# Mutating an antibody Fv against an Smr domain-containing protein

The target is an Smr domain-containing protein from Metamycoplasma salivarium.

Target sequence: MRWFNNKLDLHGANINKATSMVLNKFYDFDSYDYEDELVIVCGRGTGALILLVEQLLNENSYKYDYELNNYTFYIWKK

Starting heavy (HC) and light (LC) variable domains, each numbered sequentially: VH: EVKLVESEGGLVQPGSSMKFSCTASGFTFDDYWMAWVRQVPGKGLEWVANISRKGKKTDYLDSLKSRFIISRDNAKNILYLQMSSLKSEDTATYYCARVSRSGGFLYWGQGTTLTVSS VL: DIVMTQSQKFMSTSVGDRVSVTCKASQNIDNYLAWYQQKPGQSPKALIYSASSRASGVPDRFTGSGSGTDFTLTINNVQSEDLAYFCQQSYDLPATFGGGTKLEIK

Predicted complex (target, then binder):
Amino acid sequence: MRWFNNKLDLHGANINKATSMVLNKFYDFDSYDYEDELVIVCGRGTGALILLVEQLLNENSYKYDYELNNYTFYIWKK
Amino acid sequence: EVKLVESEGGLVQPGSSMKFSCTASGFTFDDYWMAWVRQVPGKGLEWVANISRKGKKTDYLDSLKSRFIISRDNAKNILYLQMSSLKSEDTATYYCARVSRSGGFLYWGQGTTLTVSS
Amino acid sequence: DIVMTQSQKFMSTSVGDRVSVTCKASQNIDNYLAWYQQKPGQSPKALIYSASSRASGVPDRFTGSGSGTDFTLTINNVQSEDLAYFCQQSYDLPATFGGGTKLEIK
Repeated sequence: MRWFNNKLDLHGANINKATSMVLNKFYDFDSYDYEDELVIVCGRGTGALILLVEQLLNENSYKYDYELNNYTFYIWKK
Repeated sequence: EVKLVESEGGLVQPGSSMKFSCTASGFTFDDYWMAWVRQVPGKGLEWVANISRKGKKTDYLDSLKSRFIISRDNAKNILYLQMSSLKSEDTATYYCARVSRSGGFLYWGQGTTLTVSS
Repeated sequence: DIVMTQSQKFMSTSVGDRVSVTCKASQNIDNYLAWYQQKPGQSPKALIYSASSRASGVPDRFTGSGSGTDFTLTINNVQSEDLAYFCQQSYDLPATFGGGTKLEIK
């Protein structure tokens, strides 16, 4: 189900840029309805970026699933 | 092990009401959207309704939304489908399903049969 | 509504064959496509999600391919229990299914 305008695409971002983009998106996401979801697309061949996003998700206590074939994090709040 | 078990089906007359339940186990129930999908024997599958993780958002097949209500009890891990003003065309096997993050139905119950006949 | 078309309702095949089941969407659905197997008297079983990802416990003789509007489920080494296959899009509501393809095993 592709329902949201809460999508962040990190294709082509370096680690510093991605960190800024993710943290800004978390700031916005905290104000959304608790049932809303966030999607972060990392892009192919970005192992360091996947680890970065996972670390930031854990540090901010978000729940998530990662789909390898789509290079995509699906994120929700407790 | 993810497990979804629908309540017993039945035979009812047109105009009747019926409520199905689906008991979920083996996963964190309120982390997932849930759905009902139905199938007329020998025919295709038809999506009926979705419900969000905490129950705030619901979606229905347009033709059914005046008569069908999806709900959930997250304390008991139960999904419900309340059906009213039943018609013969509602005769089908009804499946409880867990909705994946990409919108597919990766886990299904065994199904429960509703027959609407005079 | 997005119409999912499986143009072959029946396909004749033999144990051990390689078979391709096709599914066409009436509009672009990116990779939001799942494949299901259904045996008589059983509920559907998920095989493929996101067009090409195998669901847990699904053998690698099942492979999904395609994106956009044209999708294929390839079944290698057809078994005697391989029966009916349905595609389903999750791009937009209502979720819709193909009409199904039954394998007839000789």

All structures and binding effects here are predictions from computer models, not measurements.

## Variant 1

True or false: L to V at LC position 93 would cost the antibody some predicted binding.

Result: False; it is predicted to gain binding. LC L93 grazes target M1 and W3, whereas valine grazes only M1. A shorter hydrophobic side chain may fit better beside the target's N-terminus, though such faint contacts explain little. This variant becomes the running best.

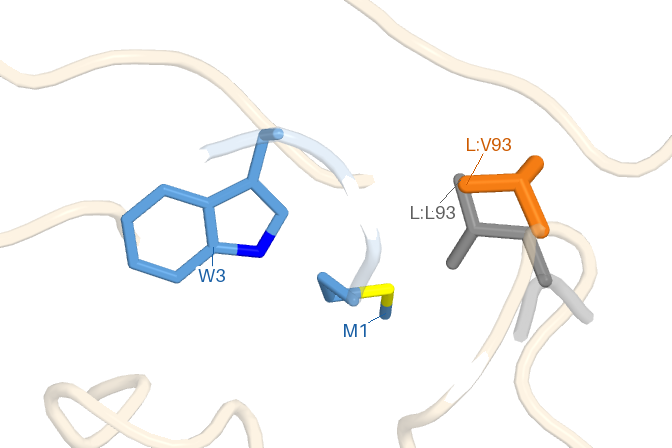
L to V at LC 93 near target M1 and W3, with the old side chain gray, the new one orange and target residues blue. Throughout, dashed lines are the polar contacts of just the one model drawn; the text goes by what most predictions agree on, which may be fewer bonds.

## Variant 2

Does combining V to I at HC position 99 with G to V at HC position 104 enhance modelled binding?

Result: No, it greatly reduces predicted binding. Isoleucine rests against target W3, which valine only brushed, while HC 104 makes no lasting target contact either way. HC G55 loses its backbone hydrogen bond to target E35, and HC R101 switches its salt bridge from target D65 to E37. Added bulk may distort CDR-H3, but neither mutation can be singled out. Both are dropped.

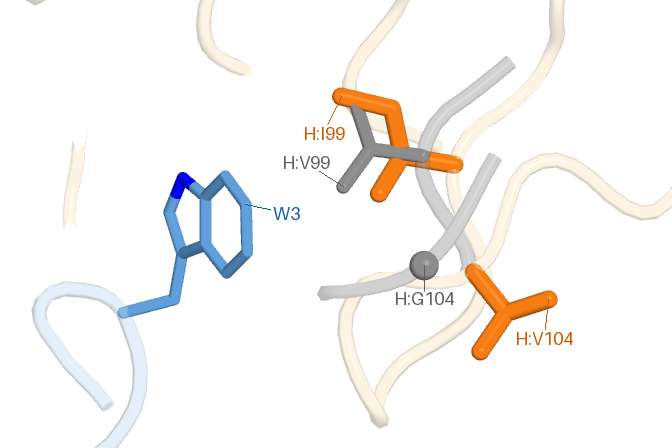
V to I at HC 99 and G to V at HC 104, with target W3.

## Variant 3

After S to W at HC position 102, is the antibody expected to bind more or less avidly?

Result: Apparently neither; predicted binding looks unchanged. Serine skims target M1 and Y74, and tryptophan finds no steady partner despite its large ring. LC Y49 gains a hydrogen bond to target N69 without evident benefit. Serine stays.

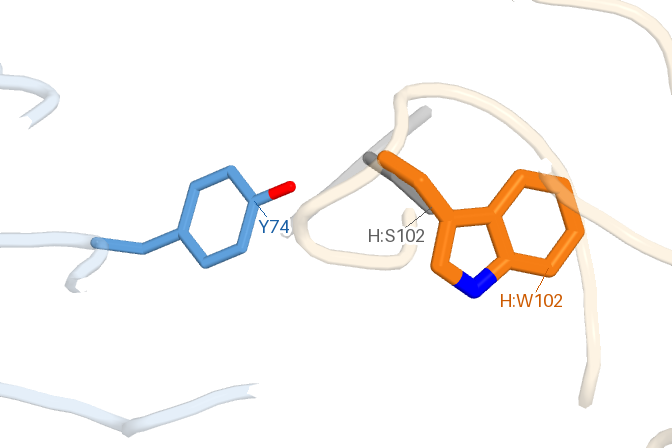
S to W at HC 102, with target Y74.

## Variant 4

True or false: K to N at HC position 56 would weaken modelled binding.

Result: True, much predicted binding is lost. Lysine lies against target D33 and E35, forming a salt bridge to D33 and a backbone hydrogen bond to E35. With asparagine, the complex cannot be modelled reliably, so it is unclear whether charge or local fit is responsible. The running best stands.

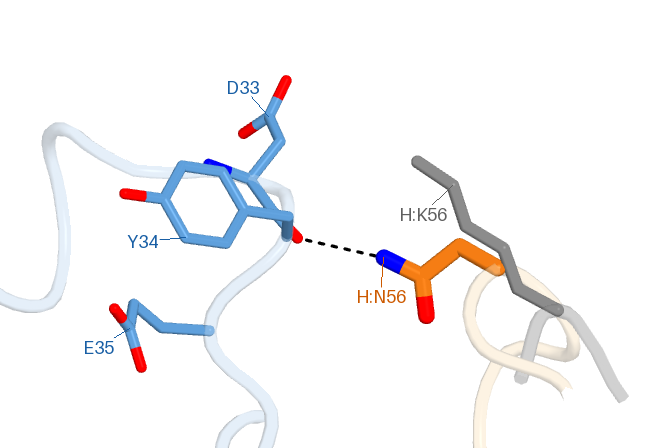
K to N at HC 56, with target D33, Y34 and E35.

## Variant 5

Does D to V at HC position 31 enhance predicted binding?

Result: No, computed binding falls sharply. Aspartate forms a salt bridge with target K63 and both touches and hydrogen-bonds to W76. Valine's side chain can make neither polar interaction, which may be why no convincing binding mode emerges. Aspartate stays.

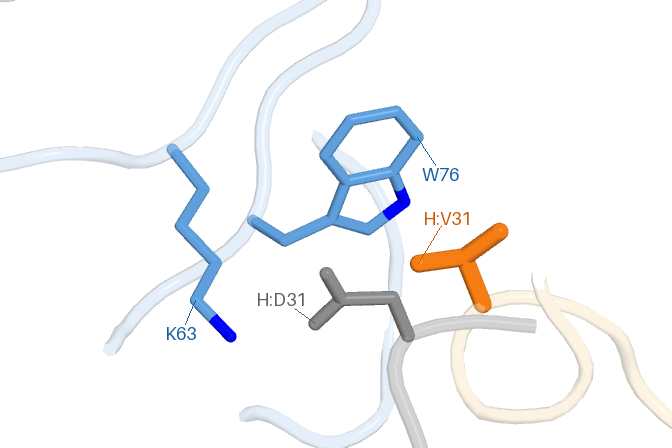
D to V at HC 31, with target K63 and W76.

## Variant 6

After G to S at HC position 55 and S to L at LC position 90, does the modelled antibody bind more or less avidly?

Result: More avidly, the prediction suggests. LC L90 settles against target M1, which serine scarcely reached, a plausible hydrophobic match. HC S55 keeps glycine's backbone hydrogen bond to target E35. HC W33 also gains contact with target F4, and HC K54 bonds to the backbone of target K78, although HC R101 loses its bridge to target D65. Both mutations enter the running best.

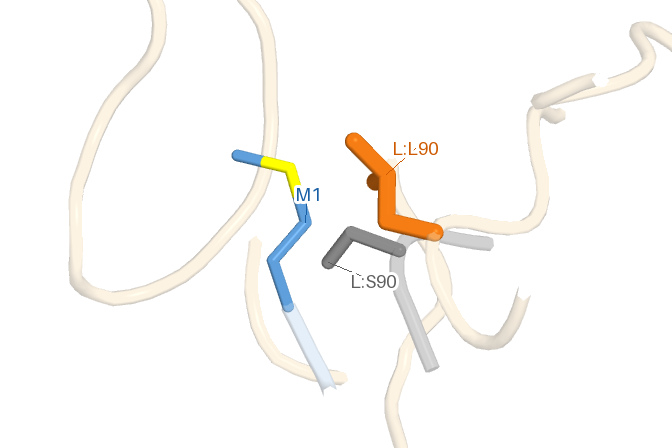
S to L at LC 90, with target M1.

## Variant 7

True or false: reverting L to S at LC position 90 would cost some predicted binding.

Result: True, modelled binding is lost. Contact with target M1 becomes faint and the antibody shifts. HC W33 leaves target F4, and HC R101 trades target E37 for D65. This lone reversion shows that leucine helps in this background, probably through nonpolar packing, and it is kept.

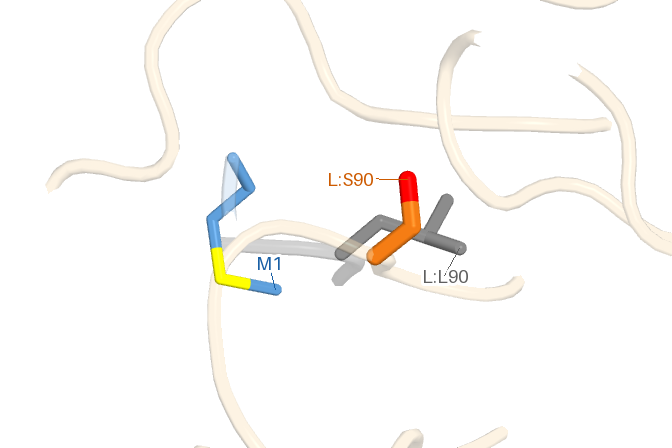
L to S at LC 90, with target M1.

## Variant 8

Does a variant with S to G at HC position 55, L to E at HC 106, L to S at LC 90 and V to L at LC 93 enhance modelled binding?

Result: No, it reduces predicted binding. LC 90 gives up its packing against target M1, and LC 93 loses the contact valine now makes with target W3. HC 55 keeps its backbone bond, and neither residue at HC 106 steadily touches the target. Looser N-terminal packing is a plausible cause, though the effects cannot be separated. None is kept.

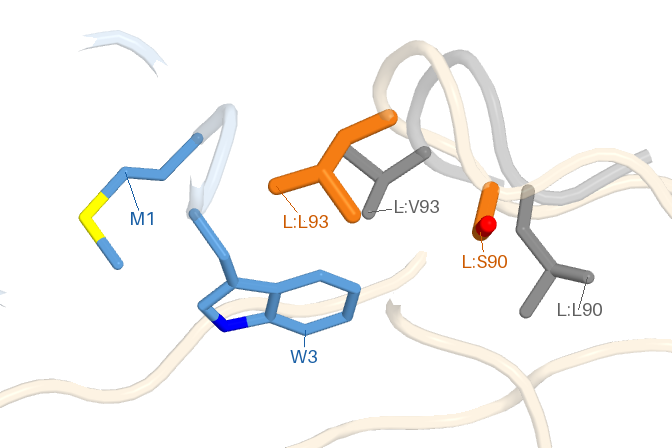
L to S at LC 90 and V to L at LC 93, with target M1 and W3.

## Variant 9

After S to N at HC position 102, is binding expected to be more or less avid?

Result: Far less avid, by prediction. Both side chains lie against target Y74, so the local contact does not explain the drop. The effect may be indirect: HC K54 loses its packing against target Y34 and E35, and HC R53 its bond to the backbone of target K77. Serine stays.

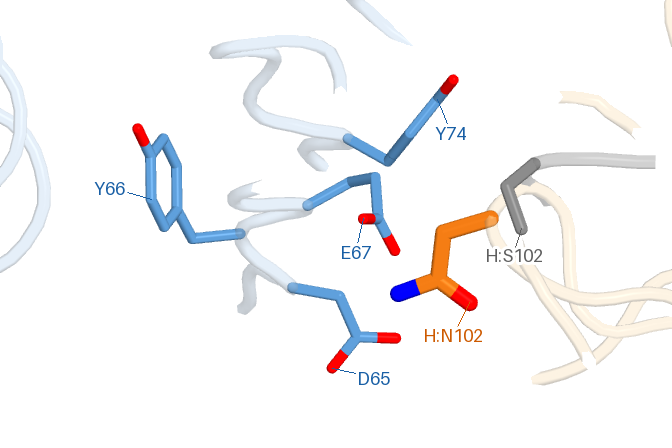
S to N at HC 102, with target D65, Y66, E67 and Y74.

## Variant 10

True or false: S to T at HC position 52 would weaken computed binding.

Result: True, and the predicted loss is large. Serine hydrogen-bonds to target E35. Threonine retains a hydroxyl, yet yields no dependable model of the complex. Its extra methyl may crowd the place where CDR-H2 closes around that glutamate. The mutation is dropped.

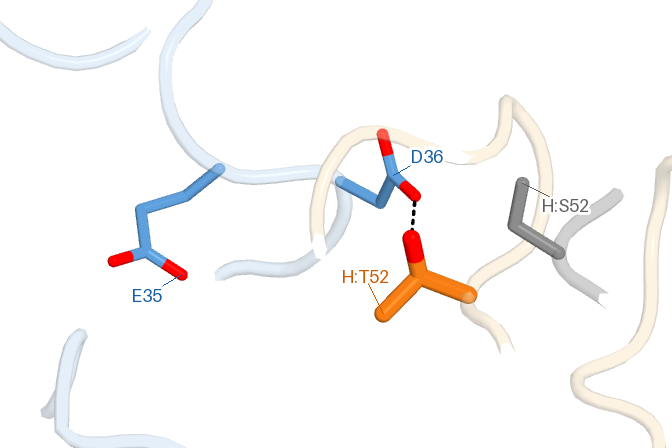
S to T at HC 52, with target E35 and D36.

## Variant 11

Does K to F at HC position 54 enhance modelled binding?

Result: No, it severely reduces predicted binding. Lysine lies along target Y34 and E35, bonds to E35 through its own backbone, and reaches the backbone of target K78. Phenylalanine leaves the antibody's placement uncertain. A rigid ring may be a poor substitute for a flexible, positive side chain beside this acidic loop. Lysine stays.

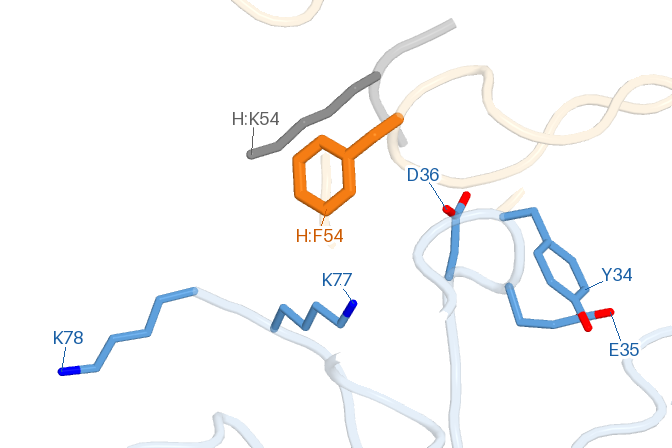
K to F at HC 54, with target Y34, E35, D36, K77 and K78.

## Variant 12

After Y to L at HC position 32 and N to L at HC position 50, does the modelled antibody bind more or less avidly?

Result: Less avidly, it seems from the prediction. HC L50 turns a glancing contact with target W3 into packing, but HC 32 loses its light touch on target D65, and HC K54 its bond to target K78. Extra contact with W3 apparently does not offset the pair's costs, and neither mutation is kept.

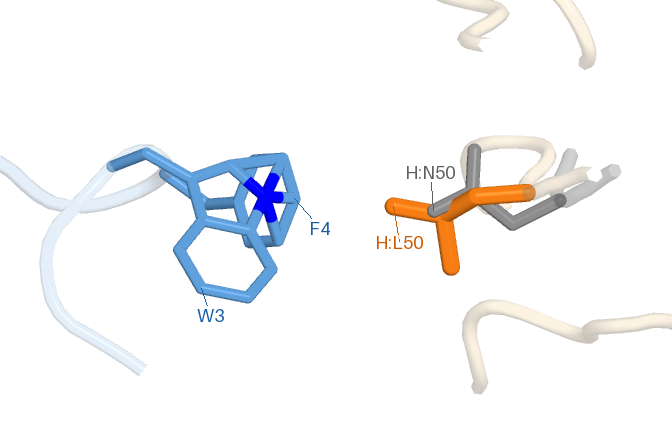
N to L at HC 50, with target W3 and F4.

## Variant 13

True or false: combining K to S at HC position 56, Y to D at LC 32, L to S at LC 90 and A to F at LC 95 would cost some predicted binding.

Result: False; it is predicted to gain binding. HC S56 gives up the salt bridge to target D33 but adds a hydrogen bond to E35 alongside the backbone one. LC F95 presses against target W3, where alanine had no steady contact. LC D32 keeps tyrosine's packing against target M1 but not R2, and LC S90 only brushes M1 and W3.

The new hydrogen bond and aromatic contact may outweigh the losses, though no single mutation can take the credit. All four enter the running best.

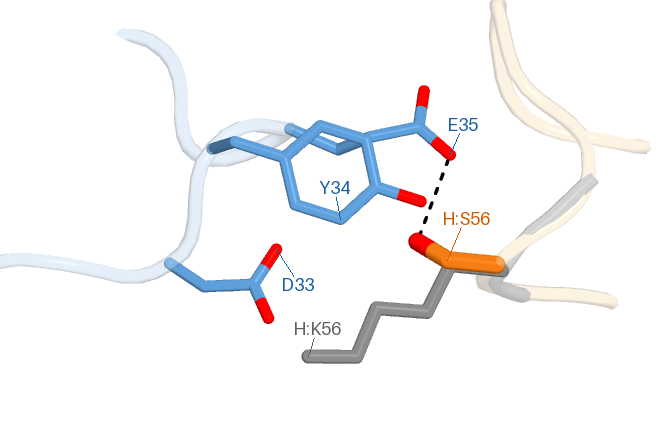
K to S at HC 56, with target D33, Y34 and E35.

## Variant 14

Does S to H at HC position 52, together with S to V at HC position 56, enhance computed binding?

Result: No, predicted binding drops steeply. Both serines hydrogen-bond to target E35, whereas histidine bonds to D36 and valine merely grazes Y34. HC R53 also loses its hydrogen bonds with target E35. The larger side chains seem to dismantle the cradle around that glutamate, so both serines stay.

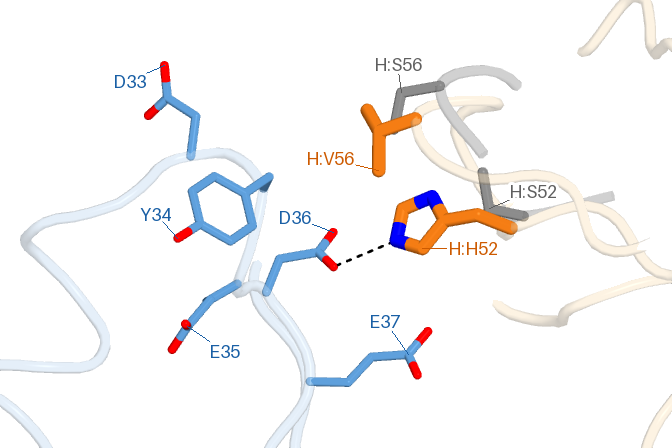
S to H at HC 52 and S to V at HC 56, with target D33 through E37.

## Variant 15

After D to A at HC position 31 and S to L at HC position 52, is the antibody expected to bind more or less avidly?

Result: Much less avidly, by prediction, and no reliable complex emerges. Alanine cannot reproduce aspartate's polar bonds to target K63 and W76, and leucine lacks serine's hydroxyl for target E35. Either loss could be responsible. The running best stands.

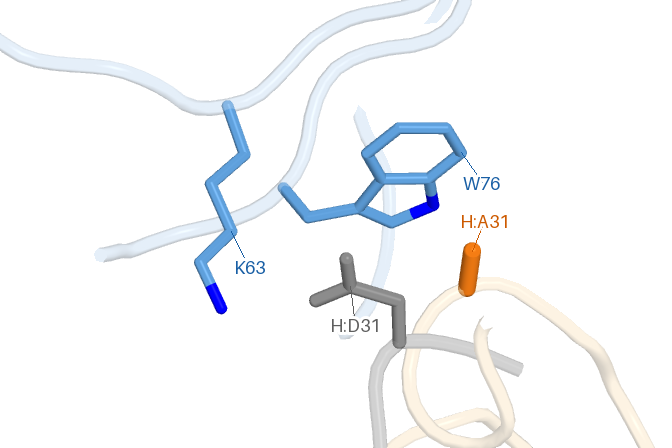
D to A at HC 31, with target K63 and W76.

## Variant 16

True or false: D to S at HC position 31 with D to N at HC position 59 would weaken modelled binding.

Result: True, a great deal of predicted binding is lost. HC S31 has no salt bridge to target K63 and only skims W76, while HC N59 loses aspartate's hydrogen bond to target W3. Polarity alone seems unable to replace at least one of these carboxylates. Both aspartates stay.

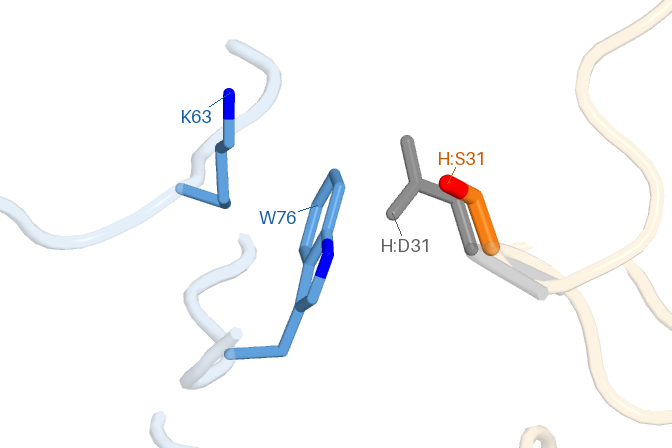
D to S at HC 31, with target K63 and W76.

## Variant 17

Does G to Y at HC position 103 enhance predicted binding?

Result: No, it reduces modelled binding. Glycine lightly touches target M1, and tyrosine finds no lasting partner. LC D32 gains a salt bridge to target R2, but HC R101 moves from target E37 to D65 and HC S102 loses its packing against target Y74. The ring may be reshaping CDR-H3. Glycine stays.

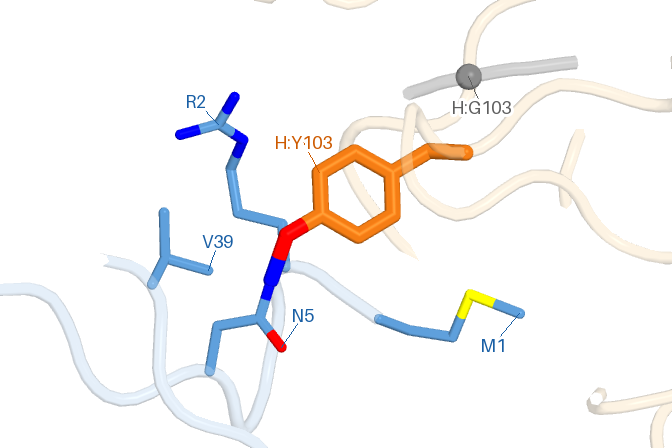
G to Y at HC 103, with target M1, R2, N5 and V39.

## Variant 18

After K to S at HC position 54, R to Y at HC 101, G to T at HC 103 and F to I at LC 95, does the modelled antibody bind more or less avidly?

Result: Far less avidly, the prediction suggests. HC Y101 lies against target F4, E37 and Y74 but lacks arginine's salt bridge to E37 and contact with W76. HC S54 adds a hydrogen bond to target E35 while losing lysine's packing against Y34 and E35. HC T103 makes no steady contact, and LC I95 still meets target W3. Removing two positive charges near an acidic loop may contribute, though no mutation is isolated. None is kept.

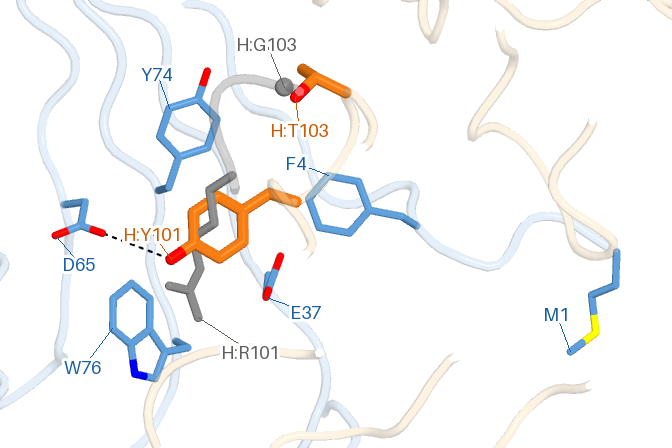
R to Y at HC 101 and G to T at HC 103, with target M1, F4, E37, D65, Y74 and W76.

## What the predictions favor

The overall best is variant 13, predicted to bind far better than the start. It carries G to S at HC 55, K to S at HC 56, Y to D at LC 32, L to V at LC 93 and A to F at LC 95.

Final sequence: VH: EVKLVESEGGLVQPGSSMKFSCTASGFTFDDYWMAWVRQVPGKGLEWVANISRKSSKTDYLDSLKSRFIISRDNAKNILYLQMSSLKSEDTATYYCARVSRSGGFLYWGQGTTLTVSS VL: DIVMTQSQKFMSTSVGDRVSVTCKASQNIDNDLAWYQQKPGQSPKALIYSASSRASGVPDRFTGSGSGTDFTLTINNVQSEDLAYFCQQSYDVPFTFGGGTKLEIK

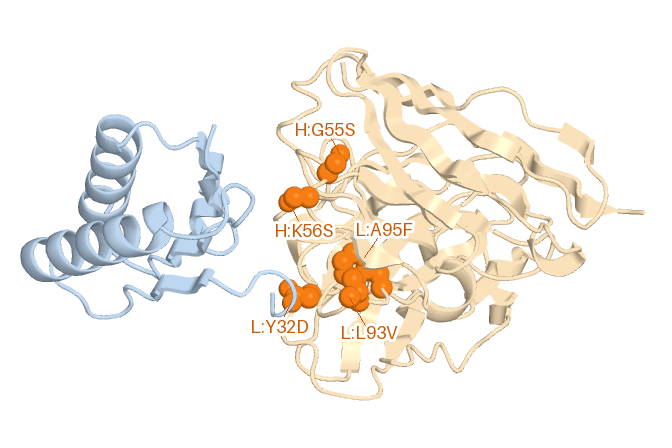
The final complex, with the target pale blue, the antibody pale orange and side chains that differ from the start as orange spheres.

At the target's acidic loop, the predictions favor a CDR-H2 that surrounds target E35 with backbone and hydroxyl hydrogen bonds, using small serines at HC 52, 55 and 56. Long, positive side chains complete the fit: HC R53 and R101 pair with target E37, HC K57 pairs with target D36, and HC K54 lies along target Y34. On the target's strands, K63 and W76 favor aspartate at HC 31.

At the target's N-terminus, the favored design gathers the nonpolar HC W33, HC V99, LC V93 and LC F95 around target W3, with HC D59 hydrogen-bonding to it and LC D92 pairing with target R2. Leucine at LC 90 helps in one background, but the best design does without it.

The predictions argue against larger side chains at HC 52, uncharged ones at HC 31, aromatic rings at HC 54 or 103, and asparagine at HC 56 or 102. They favor added packing around target W3 when the hydrogen bonds around target E35 stay intact, but even then it does not guarantee a gain.